# A nanobody against an XRE family regulator

The target was an XRE family transcriptional regulator from Burkholderia gladioli, or possibly one domain of it. The site combined a helical surface with a nearby loop and the C-terminal tail.

Target sequence: MVRNCAFLESALARLEQDKGYLRQVAADSGVPYSTLSKLTARCVTNPHVETVQALHDYYDARDRGEFAVPGVPPHY

Starting nanobody: QVQLVESGGGLVQPGGSLRLSCAASGFTIRDADMNWYRQVPGQGLEWVTSIYDEGDTLYADSVKGRFTVSRDNPKSTVSLQMNSLKPEDTGVYYCMAQPPENPRDVHWGQGTQVTVSS

This is the structural model for those sequences.
Amino acid sequence: MVRNCAFLESALARLEQDKGYLRQVAADSGVPYSTLSKLTARCVTNPHVETVQALHDYYDARDRGEFAVPGVPPHY
Amino acid sequence: QVQLVESGGGLVQPGGSLRLSCAASGFTIRDADMNWYRQVPGQGLEWVTSIYDEGDTLYADSVKGRFTVSRDNPKSTVSLQMNSLKPEDTGVYYCMAQPPENPRDVHWGQGTQVTVSS
Repeated sequence: MVRNCAFLESALARLEQDKGYLRQVAADSGVPYSTLSKLTARCVTNPHVETVQALHDYYDARDRGEFAVPGVPPHY
Repeated sequence: QVQLVESGGGLVQPGGSLRLSCAASGFTIRDADMNWYRQVPGQGLEWVTSIYDEGDTLYADSVKGRFTVSRDNPKSTVSLQMNSLKPEDTGVYYCMAQPPENPRDVHWGQGTQVTVSS
């Protein structure tokens, strides 16, 4: 059975720019902060499909405007 | 009152080094995730590195092996040692703190300019 490698890698690619906002991502996605921390550190090679799905759902919802995009510097 | 102040930016030749510092006041950085972002000319804001409350670090692939982030909780400072600098590292570097209590209420510094040019 083909594993969801592309599904996982897609979620990690979105998370790459949010690595400074893991607590916000956790609050909005429902994925525990400790789980996100381990995932970004690549300590978990086979995360639960629920975790990867929650990240995809969060980013889809954020793209639709349902969650705030992480903030920017005041002078930006 | 919360404040972050970056320093240490400047003009440097390719292959050179700089050390940026971020001084925090008005809150304890001990429990906060601390981050460096940069604004590269002609591009949006780019994540560079994070140092988490327990000390673990992550780096963008573009800086891995060249940059080292560190924190000194008693002094309320975070540092970014930047070695082997390239012209594409040019930008405004921002320090950012994400405290655990209010994850959407992050604190930003004013930015410090880094220019890598011959």

Residues are numbered sequentially along each chain, without an antibody numbering scheme. Every structure and effect described here was predicted by computation, and none was checked at the bench.

The target's helices presented R23, Q24, D28, Y33, S37 and T40. Its loop supplied K19, G20 and Y21, and its tail ran through V72, P73, P74 and Y76. Each mutant was made from, and compared with, the best design so far, called the parent.

## CDR3 and CDR2 around the target's loop

The first mutant carried V106→D in CDR3, where the valine had rested against target Y21. It was predicted to bind far more weakly. No reliable bound structure emerged, and a plausible reason was the cost of placing a carboxylate against an aromatic ring.

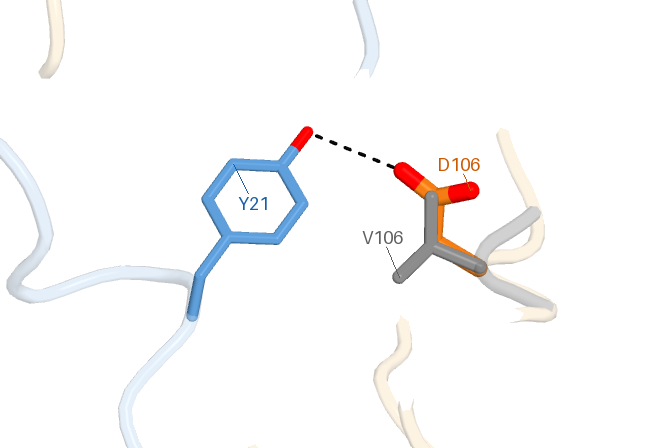
V106→D beside target Y21, with the old side chain in gray, the new one in orange and target residues in blue. Each close-up shows one of several predicted models, with close polar atoms joined by dashes; the discussion ignores those that don't recur across predictions.

Next came Y52→D in CDR2 with E101→R in CDR3. The tyrosine had hydrogen-bonded to the backbone of target K19 and touched L22, while the glutamate had no lasting contact. The predicted effect was strongly negative. With the binding mode uncertain, neither the lost ring nor the charge reversal could be singled out.

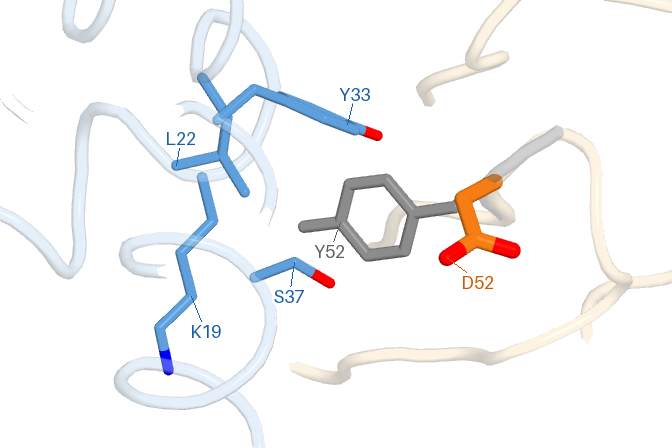
Y52→D, overlaid on the parent's pose, near target K19, L22, Y33 and S37.

Q98→D altered a CDR3 glutamine that lay against target Y21 and R23 and hydrogen-bonded to the backbone of L22 and R23. This mutant ranked worse and could not be placed with confidence. Despite the nearby arginine, a short, charged side chain probably suited this close-fitting spot poorly.

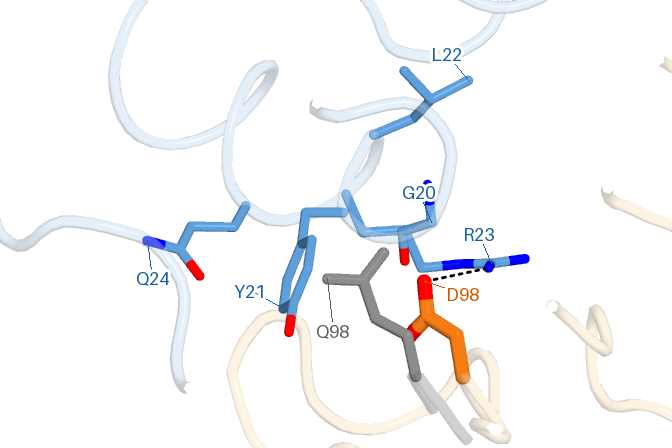
Q98→D beside the target stretch from G20 to Q24.

Q98→Y put an aromatic ring in place of the same glutamine, against target Y21 and R23. The change was expected to reduce affinity. The complex was again unresolved, perhaps because the ring was too bulky and rigid for the space.

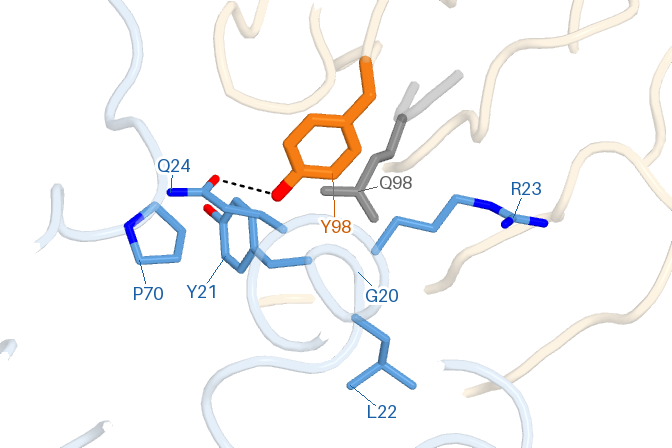
Q98→Y with target G20 through Q24 and P70.

## CDR1 and CDR2 along the loop and helices

D33→Q in CDR1 was paired with L58→I in CDR2. The aspartate had formed a salt bridge with target R23 and a hydrogen bond with target Y33, and the leucine had touched T40. Predicted binding was essentially unchanged, so the parent stayed.

The glutamine kept the bond to target Y33 and reached G20 and the K19 backbone, while the isoleucine touched K19, T40 and A41. The salt bridge disappeared, along with some framework contacts to target Q17 and Y76. Gains and losses apparently cancelled.

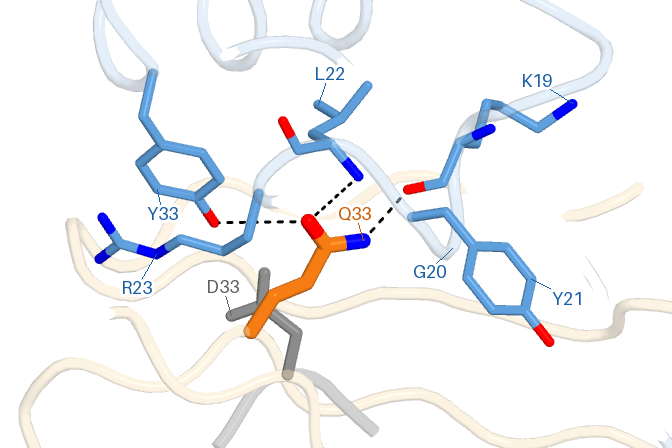
D33→Q among target K19 through R23 and Y33.

The next mutant combined N35→D in CDR1 with Y52→G. The asparagine had sat against target G20 and hydrogen-bonded to its backbone, beside the tyrosine's bond to K19. The pair was predicted to impair binding severely, and no dependable pose was found. Aspartate lacks the amide's hydrogen-bond donor and glycine has no side chain, so either could have loosened the hold on this loop.

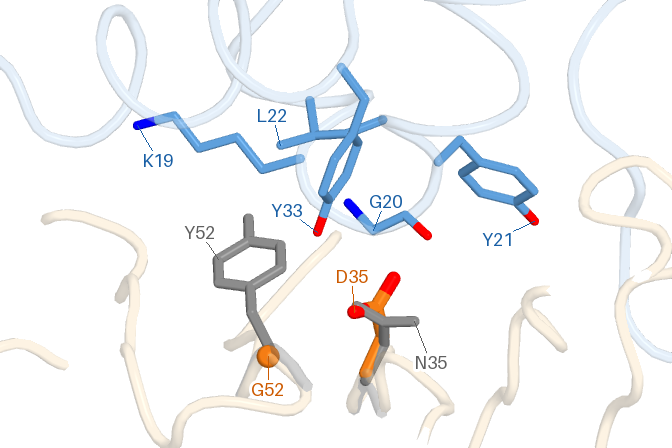
N35→D and Y52→G, overlaid on the parent's pose, near target K19 through L22 and Y33.

D31→H and N35→M both fell in CDR1, where D31 had only grazed target R23 and N35 had met G20. The mutant ranked worse, with its placement in doubt. Methionine could not reproduce the asparagine's backbone hydrogen bond, though the histidine might also have contributed.

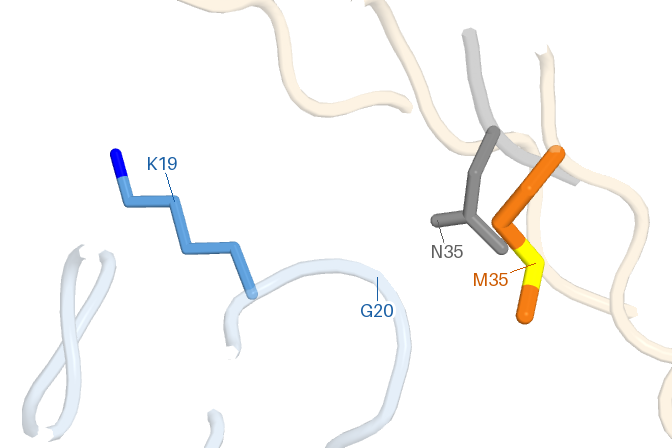
N35→M next to target K19 and G20.

L58→Y and V106→E replaced the binder's aliphatic contacts with target T40 and Y21, respectively. Together they were expected to reduce affinity. No trustworthy complex was available to separate their effects, but the glutamate repeated the earlier placement of an acid beside Y21.

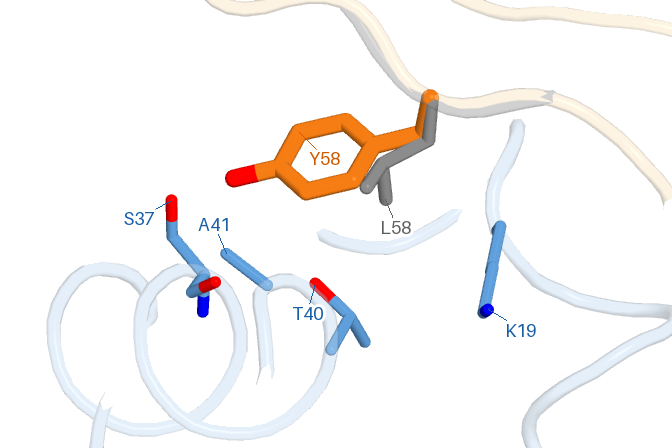
L58→Y, overlaid on the parent's pose, near target K19, S37, T40 and A41.

L58→F then changed the leucine at target T40 on its own. The predicted effect was strongly negative, and the binding mode became uncertain. A broad, rigid ring probably fitted badly against this part of the helix.

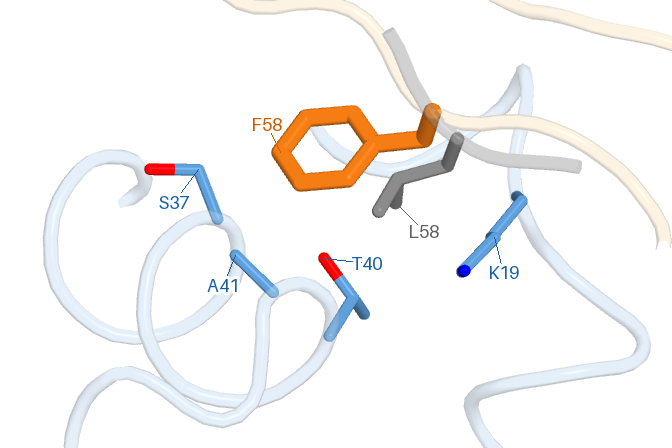
L58→F facing target K19, S37, T40 and A41.

N35→Y with Y52→Q altered the residues that hydrogen-bonded to the backbone of target G20 and K19. This mutant was predicted to bind much more weakly and had no convincing pose. A tyrosine may have crowded the close approach to G20, although the change at binder position 52 could have shared the blame.

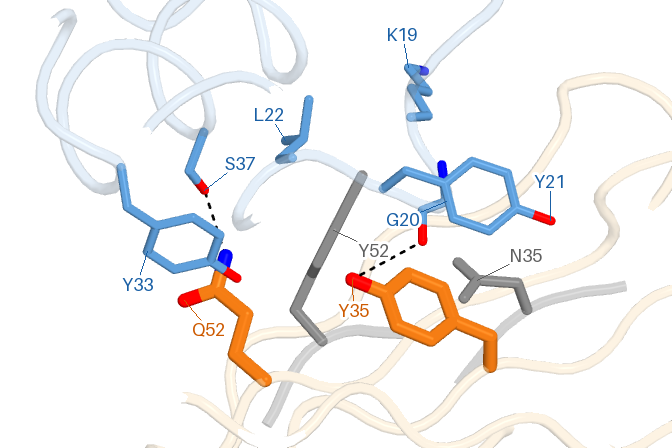
Y52→Q and N35→Y around target K19 through L22, Y33 and S37.

## The helical surface from R23 to A41

Q98→G removed the binder side chain that lay against target Y21 and R23. It ranked far worse. No firm structure resulted, but glycine would be expected to leave a gap and make CDR3 more flexible.

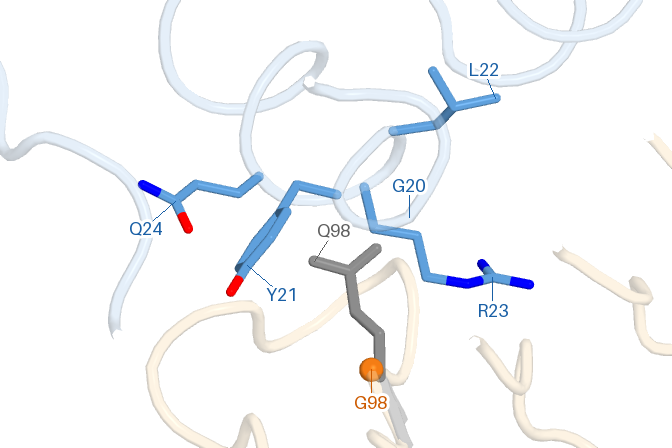
Q98→G, overlaid on the parent's pose, beside target G20 through Q24.

L58→Q offered an amide where the leucine had touched target T40. The change was expected to enhance affinity, and this mutant became the parent.

The glutamine hydrogen-bonded to target K19 and T40 while lying against T40 and A41. Elsewhere, the backbone of binder R104 bonded to target Q24, and binder Q110 reached target H75. A slim, flexible side chain with a polar tip seemed to suit the hydroxyl-bearing helix.

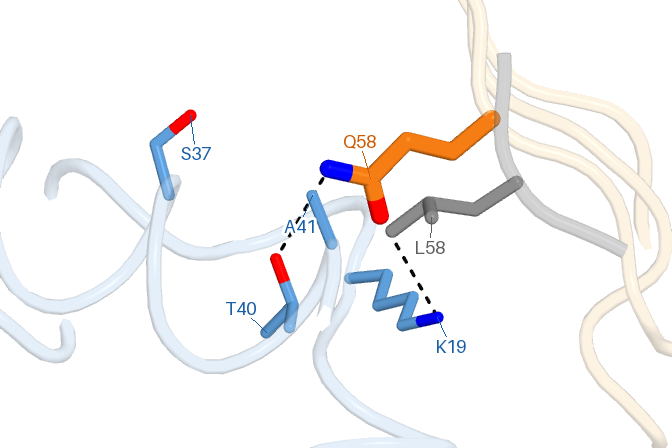
L58→Q with target K19, S37, T40 and A41.

P100→V and R104→H were both in CDR3. In this parent, the proline only brushed target R23, while the arginine touched Q24 and A68 and bonded through its own backbone to Y21 and Q24. The pair was predicted to impair binding.

The valine settled against R23, and the histidine touched Q24 and hydrogen-bonded to D28. Binder E54 also gained a salt bridge to R23. However, binder D33 lost its bond to target Y33, and binder Y37 lost its bonds to the Q17 and G20 backbone. Those losses may have outweighed the gains, and the changes were not kept.

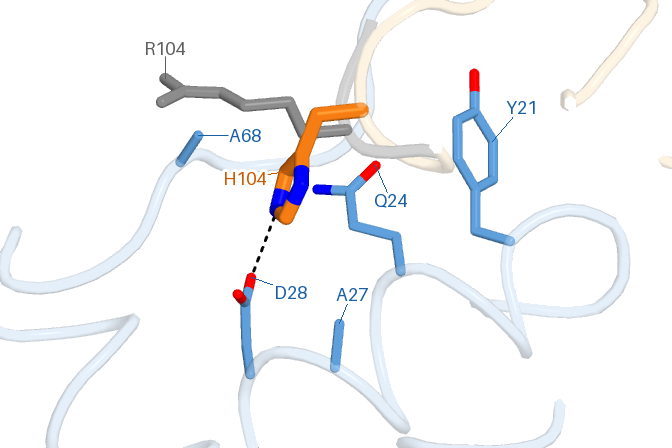
R104→H near target Y21, Q24, A27, D28 and A68.

Y52→D returned, now with Q58→M. The tyrosine had bonded to the target's K19 backbone, and the glutamine to K19 and T40. The predicted effect was strongly negative.

The aspartate touched target Y33, and the methionine shifted to L22 and S37 without replacing the glutamine's hydrogen bonds. Binder D33, N35 and Y37 lost hydrogen bonds too, although binder R104 gained a salt bridge to D28. Losing the polar tip at position 58 was a plausible cost, but it was not tested alone on this parent.

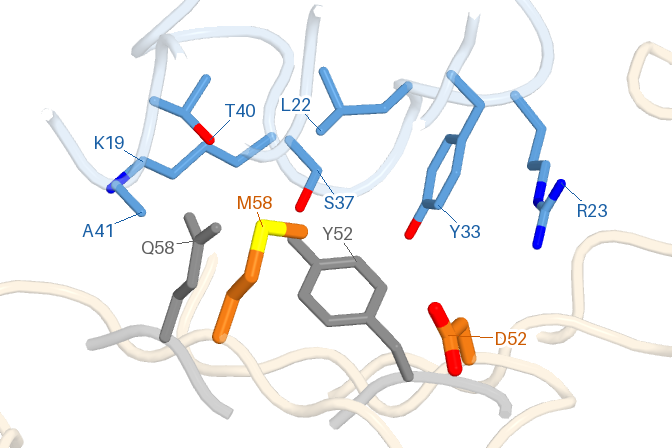
Q58→M and Y52→D among target K19, L22, R23, Y33, S37, T40 and A41.

## Around R23 and its neighbours

D53→W in CDR2 came with V106→H. The aspartate had formed a salt bridge with target R23, and the valine had touched Y21 and P70. The mutant was predicted to bind more weakly.

The tryptophan made only glancing contact with target R23 and Y33. The histidine stayed against Y21 and hydrogen-bonded to Q24, but binder R104 and W108 lost their bonds to Q24 and P70, respectively. Trading a charge pair for a poorly engaged ring probably contributed.

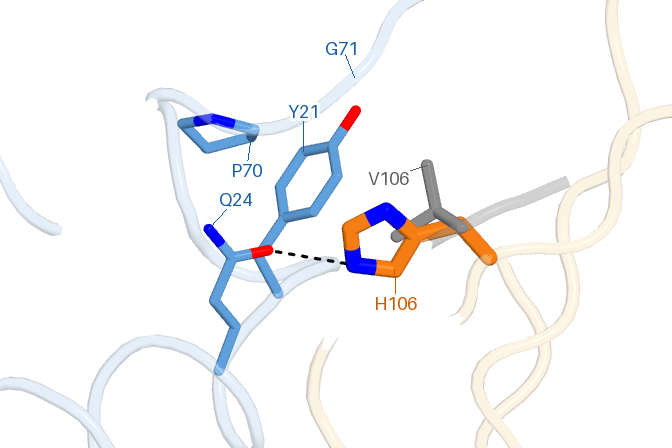
V106→H beside target Y21, Q24, P70 and G71.

Y52→D was then combined with P100→V, replacing the tyrosine bonded to the target's K19 backbone and the proline at the edge of R23. This pair was predicted to improve binding, and both changes entered the parent.

The aspartate now hydrogen-bonded to target Y33, and the valine lay against R23. Binder M96 gained contact with Y21, and binder R104 formed a salt bridge with D28, while D33, N35 and Y37 on the binder gave up hydrogen bonds. Both changes had appeared in weaker-ranked mutants, so their value seemed to depend on their partners. Here Q58 was retained, and the new contacts may have supported a slightly different seating.

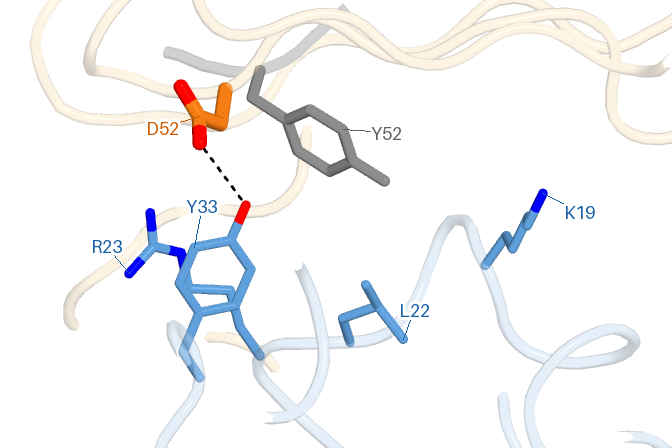
Y52→D with target K19, L22, R23 and Y33.

Q98→L was paired with R104→H. The glutamine had touched target Y21 and R23 and bonded to the R23 backbone, while the arginine had touched Q24 and paired with D28. The mutant ranked better and became the parent.

Leucine kept the contacts with Y21 and R23 without the hydrogen bond. Histidine stayed against Q24 and hydrogen-bonded to D28. The backbone of binder P103 gained a bond to Q24, and binder V106 left Y21. Medium size and a neutral side chain may have mattered more at position 98 than hydrogen bonding, consistent with the aspartate, tyrosine and glycine results. Still, neither change could take the credit alone.

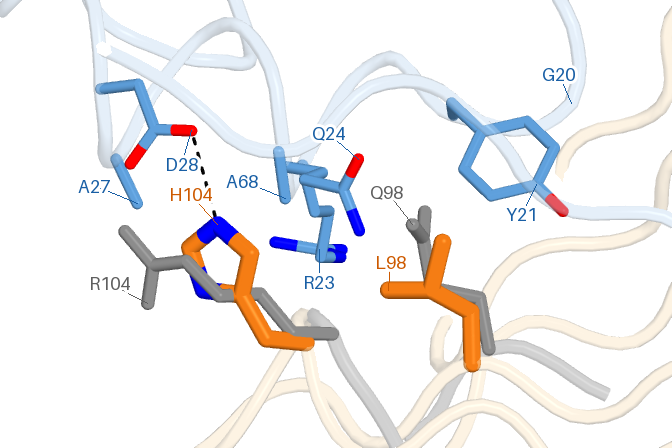
Q98→L and R104→H among target G20, Y21, R23, Q24, A27, D28 and A68.

D33→N and D53→F replaced the binder aspartates that formed salt bridges with target R23. The pair was expected to reduce affinity sharply. The asparagine hydrogen-bonded to target Y33 and the phenylalanine leaned on R23, but neither offered a negative charge. Since an earlier mutant had tolerated a neutral residue at position 33, the likely problem was losing D53, or both acids together.

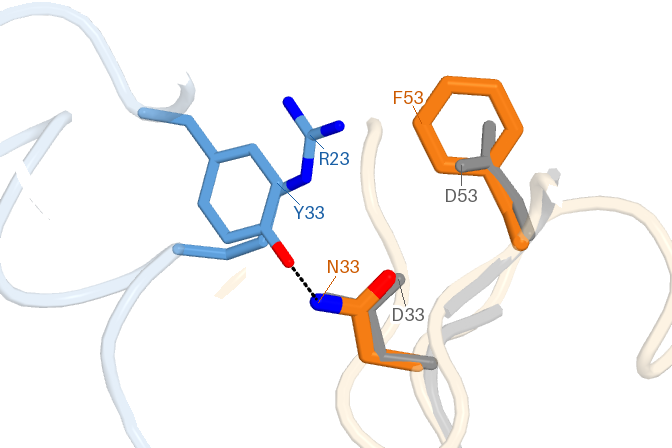
D33→N and D53→F beside target R23 and Y33.

## The whole interface

The best design carried Y52→D, L58→Q, Q98→L, P100→V and R104→H. It ranked far better than the starting nanobody, and its interface was predicted with confidence.

Final nanobody: QVQLVESGGGLVQPGGSLRLSCAASGFTIRDADMNWYRQVPGQGLEWVTSIDDEGDTQYADSVKGRFTVSRDNPKSTVSLQMNSLKPEDTGVYYCMALPVENPHDVHWGQGTQVTVSS

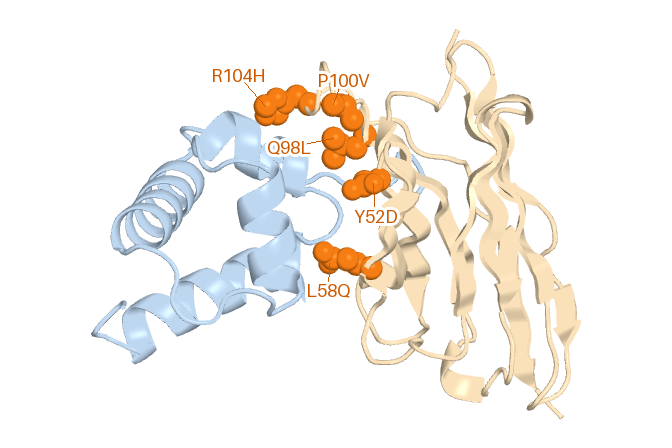
The final complex, with the target in pale blue, the binder in pale orange and side chains that differ from the start as orange spheres.

The predictions favored a binder that surrounded target R23, with acids at D33 and D53 and nonpolar contacts from L98, V100 and P103. Binder M96 and L98 covered target Y21, and the compact N35 sat against G20. Along the helices, polar side chains were favored: binder Q58 bonded to S37 and T40, D52 to Y33, and H104 to D28. Only Q58 was supported by a single change; the other new residues were favored in particular combinations.

The framework held the target's tail, with binder L45, Y94 and W108 against the stretch from V72 to Y76, and Q39 bonded to Y76. Binder W47 rested on K19. None of these framework positions was varied.

The predictions argued against aromatic rings at binder position 58, acids at 106, and glycine, aspartate or tyrosine at 98. More tentatively, because those changes came in pairs, they favored keeping N35 and D53, and above all not leaving target R23 without an acidic partner.